A glutamate on a loop near the C-terminal end of the target, the addiction module toxin RelE, sits cupped by the backbone of the starting nanobody's CDR2. Nearby lies a hydrophobic patch bordered by acidic residues. All structures and binding effects described here are computed, and none is measured. Numbering is sequential along each chain.

Target: MGVYLTPEFDAERRRLGITDKILCKTARKVFSGLKGSQLGKFTYKRRMALPKVSERDGARSIIFFNDGEHLYFFYLYAKSSLTKKKGKEIEDAEIDIFCSIASDFIEMDESRIKALLEEKELFEVNCDE

Starting nanobody: EVQLVESGGGLVQPGGSLRLSCAASGFPFSKYAMSWVRQAPGKGLEWIGRIGARGLAYYNPSLKSLVTISRDNSKNTLYLQMNSLRAEDTATYYCAKRVDDQFPPFLEPGDFYWGQGTTVTVSS

A model of the two together, with the target as the first chain:
């Protein structure tokens, strides 16, 4: 089981100071069954700690995962960056789009993953301990 | 200054195909994800899809089988291929670049720079 990031996730996590160590901690929780809030098929919202703040008050990640398969960190946002005008953090139409994309990611075989890594459309996190 | 100029619109018969182009300037195009959005007459905006800087595309599931987004970074050009066009695909088509490249393209219309659009009319 690998741990992967989209380029947009990688850029935002670096801006927010989210280290590989934090991503690996989150991945271990997900692999153990602590996947966060399920938004739809293969699609979860998971809390993540920012440096010096708790997971409750930090960032949220949209992850794609099927049990026993790879984990993909797709979209990252800090809760404080959301506008006050919306009662919902993520709109229903956005959830439908995330779930469609999640199916595409989960269906990728290893040769497709390797191609995306070579093109820098996907990045891998090494979580070996 | 970010500039986005769409072209390739026009009249097309049902079942036909059309390729739209978007010429981008004023920013390092090859470093940014790009999006296509459309607006049918009297309707709200509909997100078509997004393509990453290196070519990984995501699509609105309602349109996924009908459209293909591509880009040529050497020409600073974004493309939308549309096939099997129907009357309901009549709309103004916009290419879009997020103001803040850190969020999905479907959060808010004000999060994007927009072109002037190119109009596609599907009619017999």
């Amino acid at each position: 089981m690998g741990v992967y990031l989209t380029p947009e996730f990688d850029a935002e996590r670096r801006r927010l100071g989210i280290t590989d160590k934090i991503l690996c901690k989150t991945a271990r929780k997900v692999f153990s069954g602590l996947k966060g809030s399920q938004l739809g098929k293969f699609t979860y919202k998971r809390r993540m700690a920012l440096p010096k703040v708790s997971e409750r008050d930090g960032a949220r990640s949209i992850i794609f995962f099927n049990d026993g398969e790879h984990l993909y960190f797709f979209y990252l946002y800090a809760k404080s960056s959301l506008t006050k005008k919306k009662g919902k953090e993520i709109e229903d139409a956005e959830i439908d789009i995330f779930c469609s994309i999640a199916s595409d990611f989960i269906e990728m075989d290893e040769s497709r993953i390797k191609a995306l890594l070579e093109e820098k459309e996907l990045f891998e996190v090494n979580c070996d301990e | 200054e970010v500039q986005l100029v769409e072209s390739g619109g026009g009249l097309v018969q049902p079942g036909g195909s059309l390729r739209l182009s978007c010429a981008a300037s004023g920013f390092p195009f090859s470093k940014y994800a790009m999006s296509w959005v459309r607006q049918a007459p009297g309707k709200g905006l509909e997100w078509i899809g997004r393509i990453g800087a290196r070519g990984l595309a995501y699509y609105n599931p309602s349109l996924k089988s009908l459209v293909t987004i591509s880009r040529d970074n050497s020409k600073n050009t974004l493309y939308l291929q549309m096939n099997s066009l129907r009357a309901e695909d009549t709309a103004t088509y916009y290419c879009a670049k997020r103001v803040d490249d850190q969020f999905p393209p479907f959060l808010e219309p004000g999060d994007f720079y927009w072109g002037q659009g190119t109009t596609v009319t599907v009619s017999s």

That glutamate is target E121, and the patch comprises F74, Y75, I97, F98, I101 and F105. Each step makes replacements in the template, the best nanobody so far.

Step 1 combines A53→S, Y58→F, Q102→G and F112→Y. In CDR2, A53 grazes target E121 and Y58 rests on target F74, I101 and F105; in CDR3, Q102 meets target E12 and F112 has no lasting contact. Of the two, template and variant, neither is the better predicted binder, so the template stays. F58 keeps I101 and F105, G102 loses E12, and binder F106 gains target Y75. Small effects may cancel.

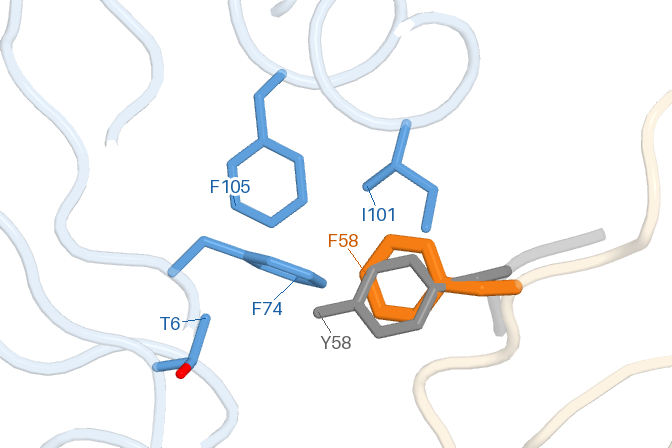
Y58→F beside target F74, I101 and F105, with the old side chain gray, the new one orange and target residues blue. The close-ups each come from a single predicted structure, whose polar contacts are dashed; the text follows the consensus of the predictions, so the two can differ.

Step 2 makes G52→H and R54→Y in CDR2. G52 brushes target E8 and E121, while R54 lies against E121 and hydrogen-bonds to it through the backbone. Grafting the pair onto the template greatly loosens its predicted grip. No reliable pose emerges, so contacts cannot assign the blame.

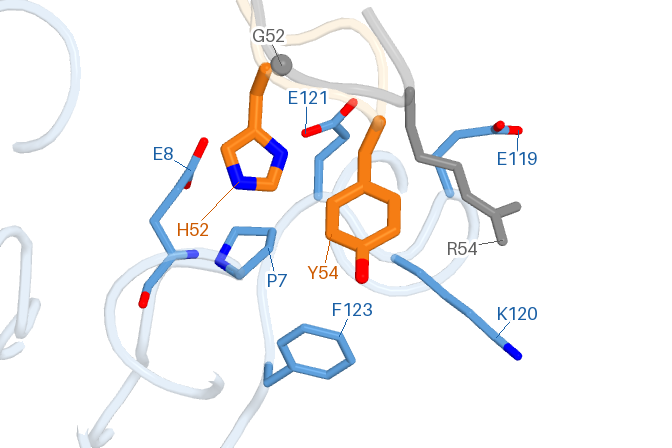
G52→H and R54→Y, laid onto the template's pose, near target P7, E8 and E121.

Step 3 pairs G52→L, beside target E8 and E121, with Q102→R, at the contact with target E12. The computed call: better, and both replacements are carried forward. L52 packs against target P7 and E121, plausibly filling space that glycine leaves empty. R102 keeps E12 but also approaches the like charge of target R15. Their contributions are not separated.

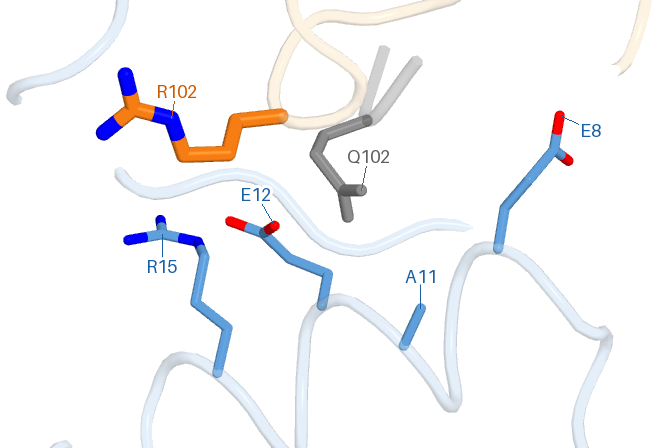
Q102→R beside target E12 and R15.

Step 4 makes F106→R and E108→D in CDR3. F106 lies on target E94, I97 and F98; E108 has no regular partner. Predicted affinity turns out higher, and this variant becomes the template. R106 forms salt bridges with target E91 and E94 and hydrogen-bonds to the backbone of K88 and E89, while D108 pairs with target K85. Binder F103 gains target F74, F98 and I101, and binder R102 leaves R15. The loop seems to sort its chemistry, with charges on the polar rim and a ring on the hydrophobic patch.

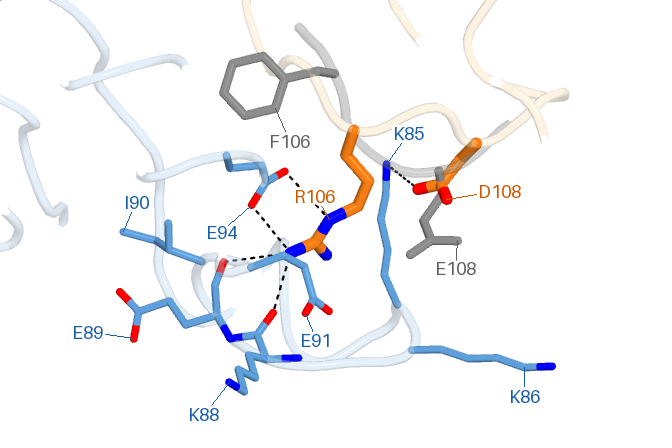
F106→R and E108→D among target K85, E89, E91 and E94.

Step 5 is R106→T, at the arginine bridging target E91 and E94. The mutant is classed as strongly affinity-reducing in the prediction, with no dependable pose. Short, neutral threonine presumably cannot reach or complement those carboxylates.

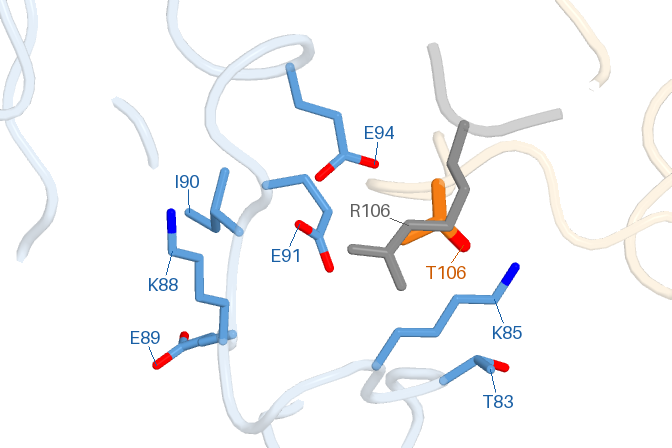
R106→T near target E89, E91 and E94.

Step 6 applies L52→K where leucine touches target P7 and E121. Between template and variant, the better predicted binder is the template. K52 forms salt bridges with target E8 and E121, but binder R50 loses its bridge to E8, and binder R54 and G55 lose their backbone bonds to E121. The added charge appears to compete for partners already in use.

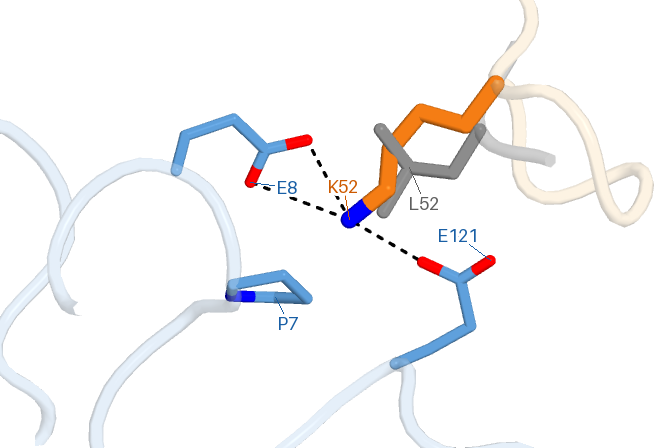
L52→K beside target P7, E8 and E121.

Step 7 combines L56→K, F103→I, P104→I and D108→Y. L56 contacts target L116 and E121, F103 covers the hydrophobic patch, P104 skims target Y75 and E94, and D108 bridges target K85. Grafting these on sharply weakens the modelled grip. The placement is uncertain, and loss of the F103 ring is only one possible cause.

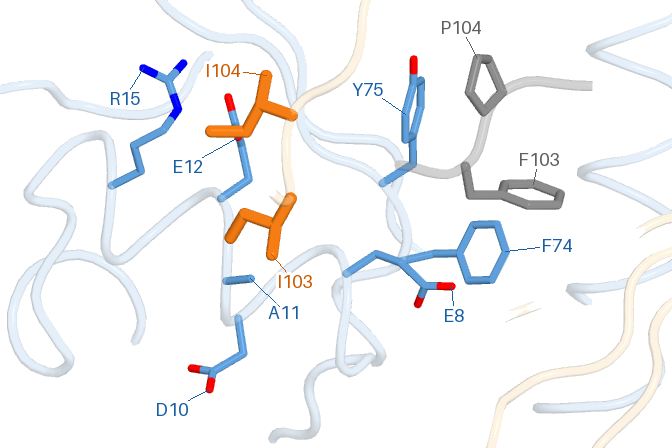
F103→I and P104→I, laid onto the template's pose, with target E12, F74 and Y75.

Step 8 is P105→R, at a CDR3 proline resting on target E94, I97 and F98. The computed call: far worse. No trustworthy pose results; arginine may suit this largely nonpolar spot poorly, or the loop may need proline's rigidity.

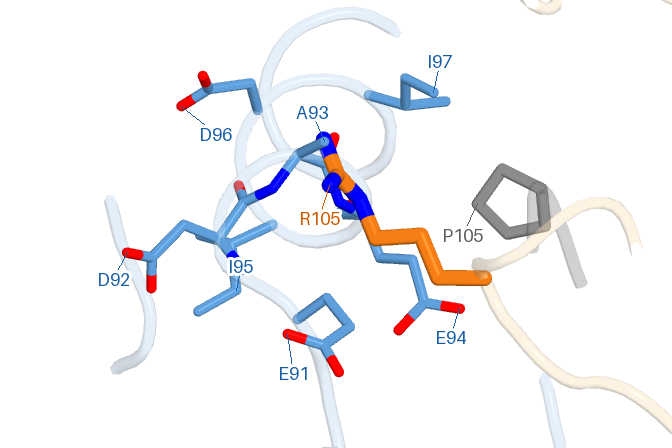
P105→R, laid onto the template's pose, near target E94 and I97.

Step 9 makes R50→G at the CDR2 residue paired with target E8. Expected affinity turns out much lower, and the binding mode is unresolved. Glycine cannot form that salt bridge, which likely helps anchor CDR2.

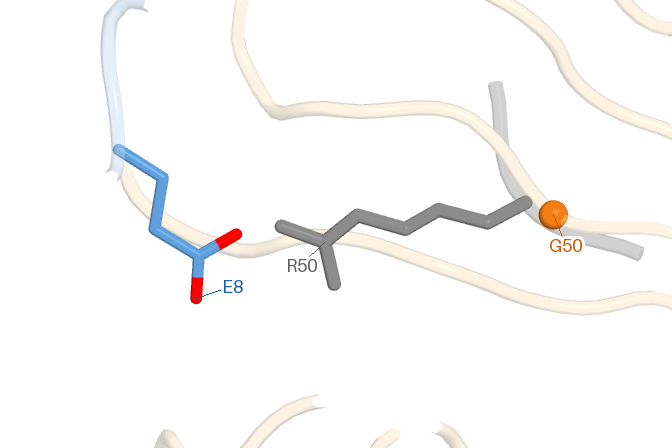
R50→G opposite target E8.

Step 10 is Y58→P, at the ring lying across target F74, I101 and F105. Its predicted classification is strongly affinity-reducing, without a credible pose. Proline offers little of the surface that tyrosine or phenylalanine supplies, and may also distort the strand.

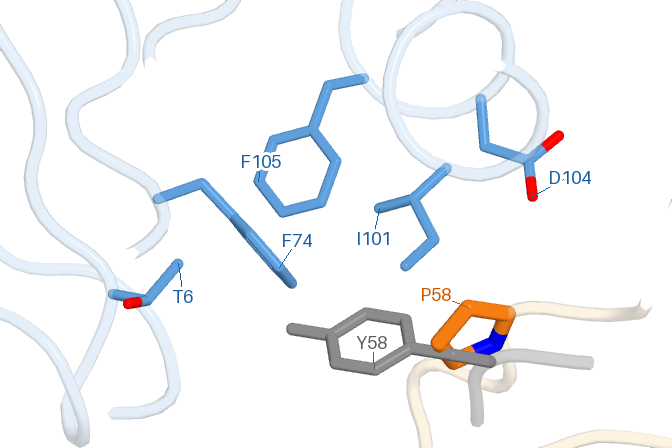
Y58→P facing target F74, I101 and F105.

Step 11 tries L52→R, again at the contact with target P7 and E121. Of the two designs, the template is by far the better predicted binder. R52 keeps both contacts and adds salt bridges to target E8 and E121, yet binder G55 and L56 lose their backbone bonds to E121. As with lysine, new ion pairs seem a poor trade for disturbing the cup around that glutamate.

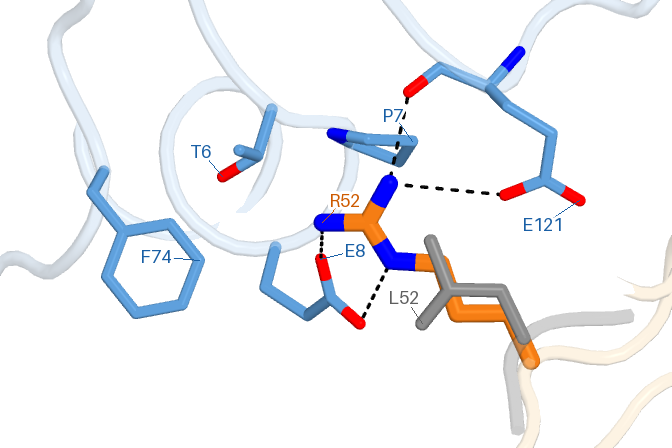
L52→R beside target P7, E8 and E121.

Step 12 combines Y58→N, D101→E, F103→Y and D111→K. Y58 and F103 share the hydrophobic patch, D101 grazes target E8, and D111 pairs with target K85. Grafting the set onto the template greatly loosens its predicted hold. With no settled pose, both added polarity on the patch and a lysine facing K85 remain possible explanations.

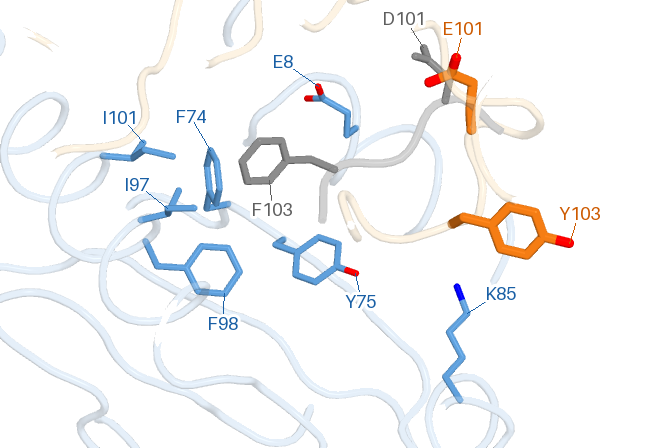
F103→Y and D101→E, laid onto the template's pose, with target E8, F74, Y75 and F98.

Step 13 makes L52→G, A53→P, R106→F and D108→E. L52 touches target P7 and E121, A53 skims E121, and R106 and D108 hold the charged rim. The computed call: far worse. G52 loses its packing, F106 keeps only a contact with target E94, and E108 lets go of target K85. Reversing earlier gains probably explains much of this, though proline's share is unknown.

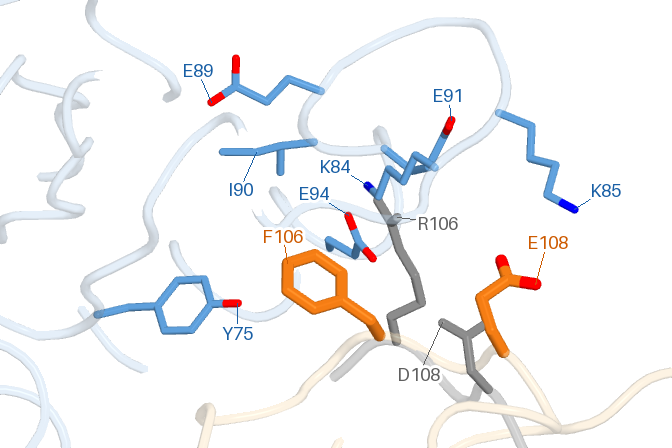
R106→F and D108→E among target K85, E91 and E94.

Step 14 is A57→T, at a CDR2 position with no persistent target contact. Predicted affinity turns out higher, and T57 joins the template. Threonine makes no such contact either, so the interface does not explain the gain.

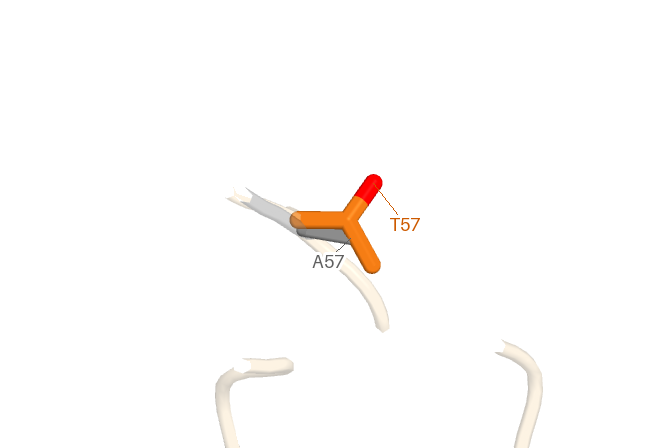
A57→T, with no target residue close enough to draw.

Step 15 combines A53→N with R98→N, D100→G and F112→Y in CDR3. The A53 backbone now bonds to target E121; the others lack stable target partners. The mutant is classed as affinity-enhancing in the prediction and becomes the template. N53 keeps the backbone bond, binder P104 gains target E94 and F98, and binder P105 gives up E94. An indirect adjustment of CDR3 is plausible, but no single replacement can be credited.

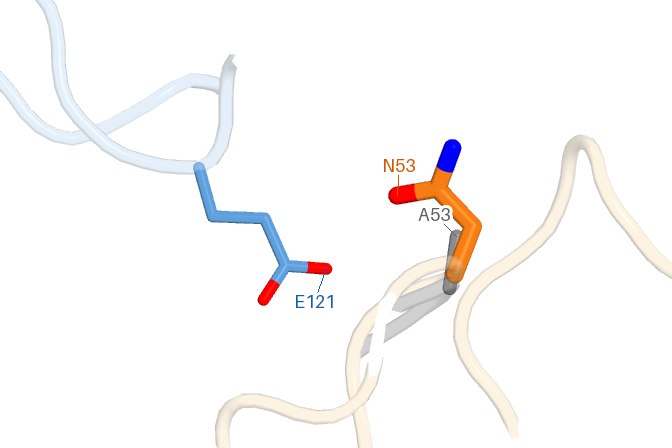
A53→N beside target E121.

Step 16 makes L52→A, R102→L, P104→S and G110→D. L52 meets target P7 and E121, R102 brushes target Y75 and L82, P104 rests on target E94 and F98, and G110 has no regular partner. Of template and variant, the template is predicted to bind far better. The variant cannot be placed reliably; reduced packing at binder positions 52 and 104 may contribute.

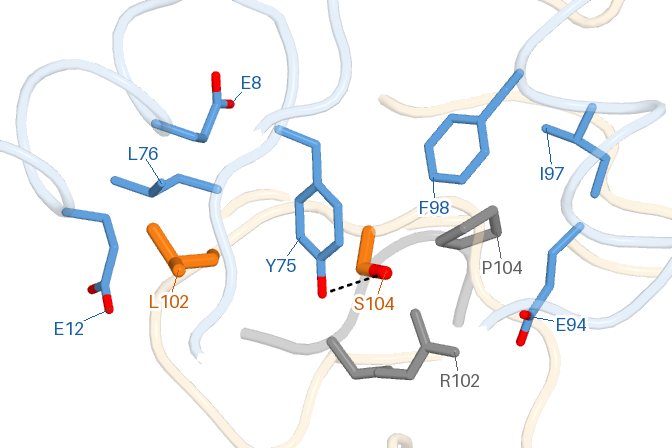
P104→S and R102→L near target Y75, E94 and F98.

Step 17 pairs D101→Y with R102→V. Both old residues lightly touch target Y75, and R102 also skims L82. Grafting the pair on greatly weakens the modelled grip. Y101 gains target E8 and E12 and binder P105 regains target E94, but binder N53 loses its bond to target E121 and binder L56 leaves target L116. The bulky ring may unseat CDR2.

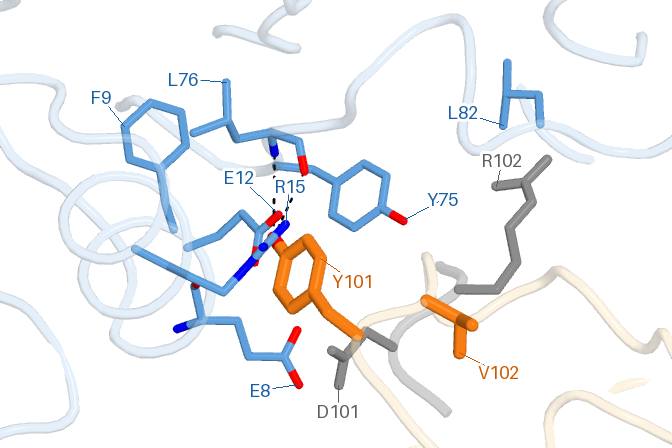
D101→Y and R102→V near target E8, E12 and Y75.

The best design overall is the template from step 15, carrying G52→L, A53→N, A57→T, R98→N, D100→G, Q102→R, F106→R, E108→D and F112→Y. It is predicted to bind far better than the starting nanobody, with a confidently modelled interface.

Final nanobody: EVQLVESGGGLVQPGGSLRLSCAASGFPFSKYAMSWVRQAPGKGLEWIGRILNRGLTYYNPSLKSLVTISRDNSKNTLYLQMNSLRAEDTATYYCAKNVGDRFPPRLDPGDYYWGQGTTVTVSS

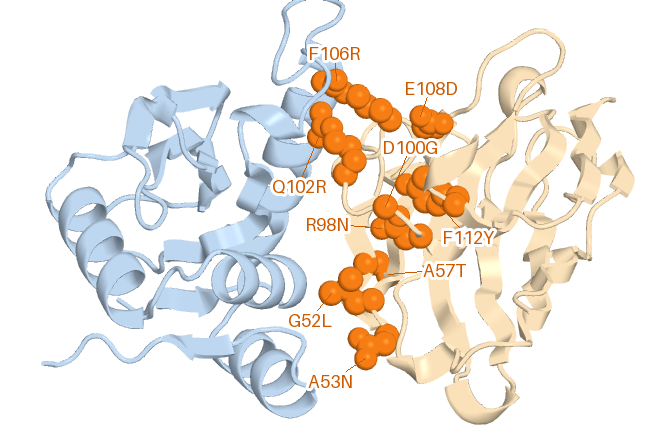
The final complex, with the target pale blue, the binder pale orange and side chains that differ from the start as orange spheres.

The predictions favor a binder whose backbone at positions 53 to 56 cups target E121, with leucine at 52 against target P7 and arginine at 50 paired with target E8. On the hydrophobic patch they favor aromatic rings at binder 58 and 103, with prolines at 104 and 105, although 103 and 104 are only tested alongside other replacements. At the rim they favor arginine at binder 106, reaching target E94 and the E89 backbone. The unchanged framework adds W47 and P61 against target I97, and K64 paired with target D104. They disfavor positive charge at binder 52, arginine at 105, proline at 58, short neutral residues at 50 or 106, and new contacts made at the expense of the backbone bonds to target E121.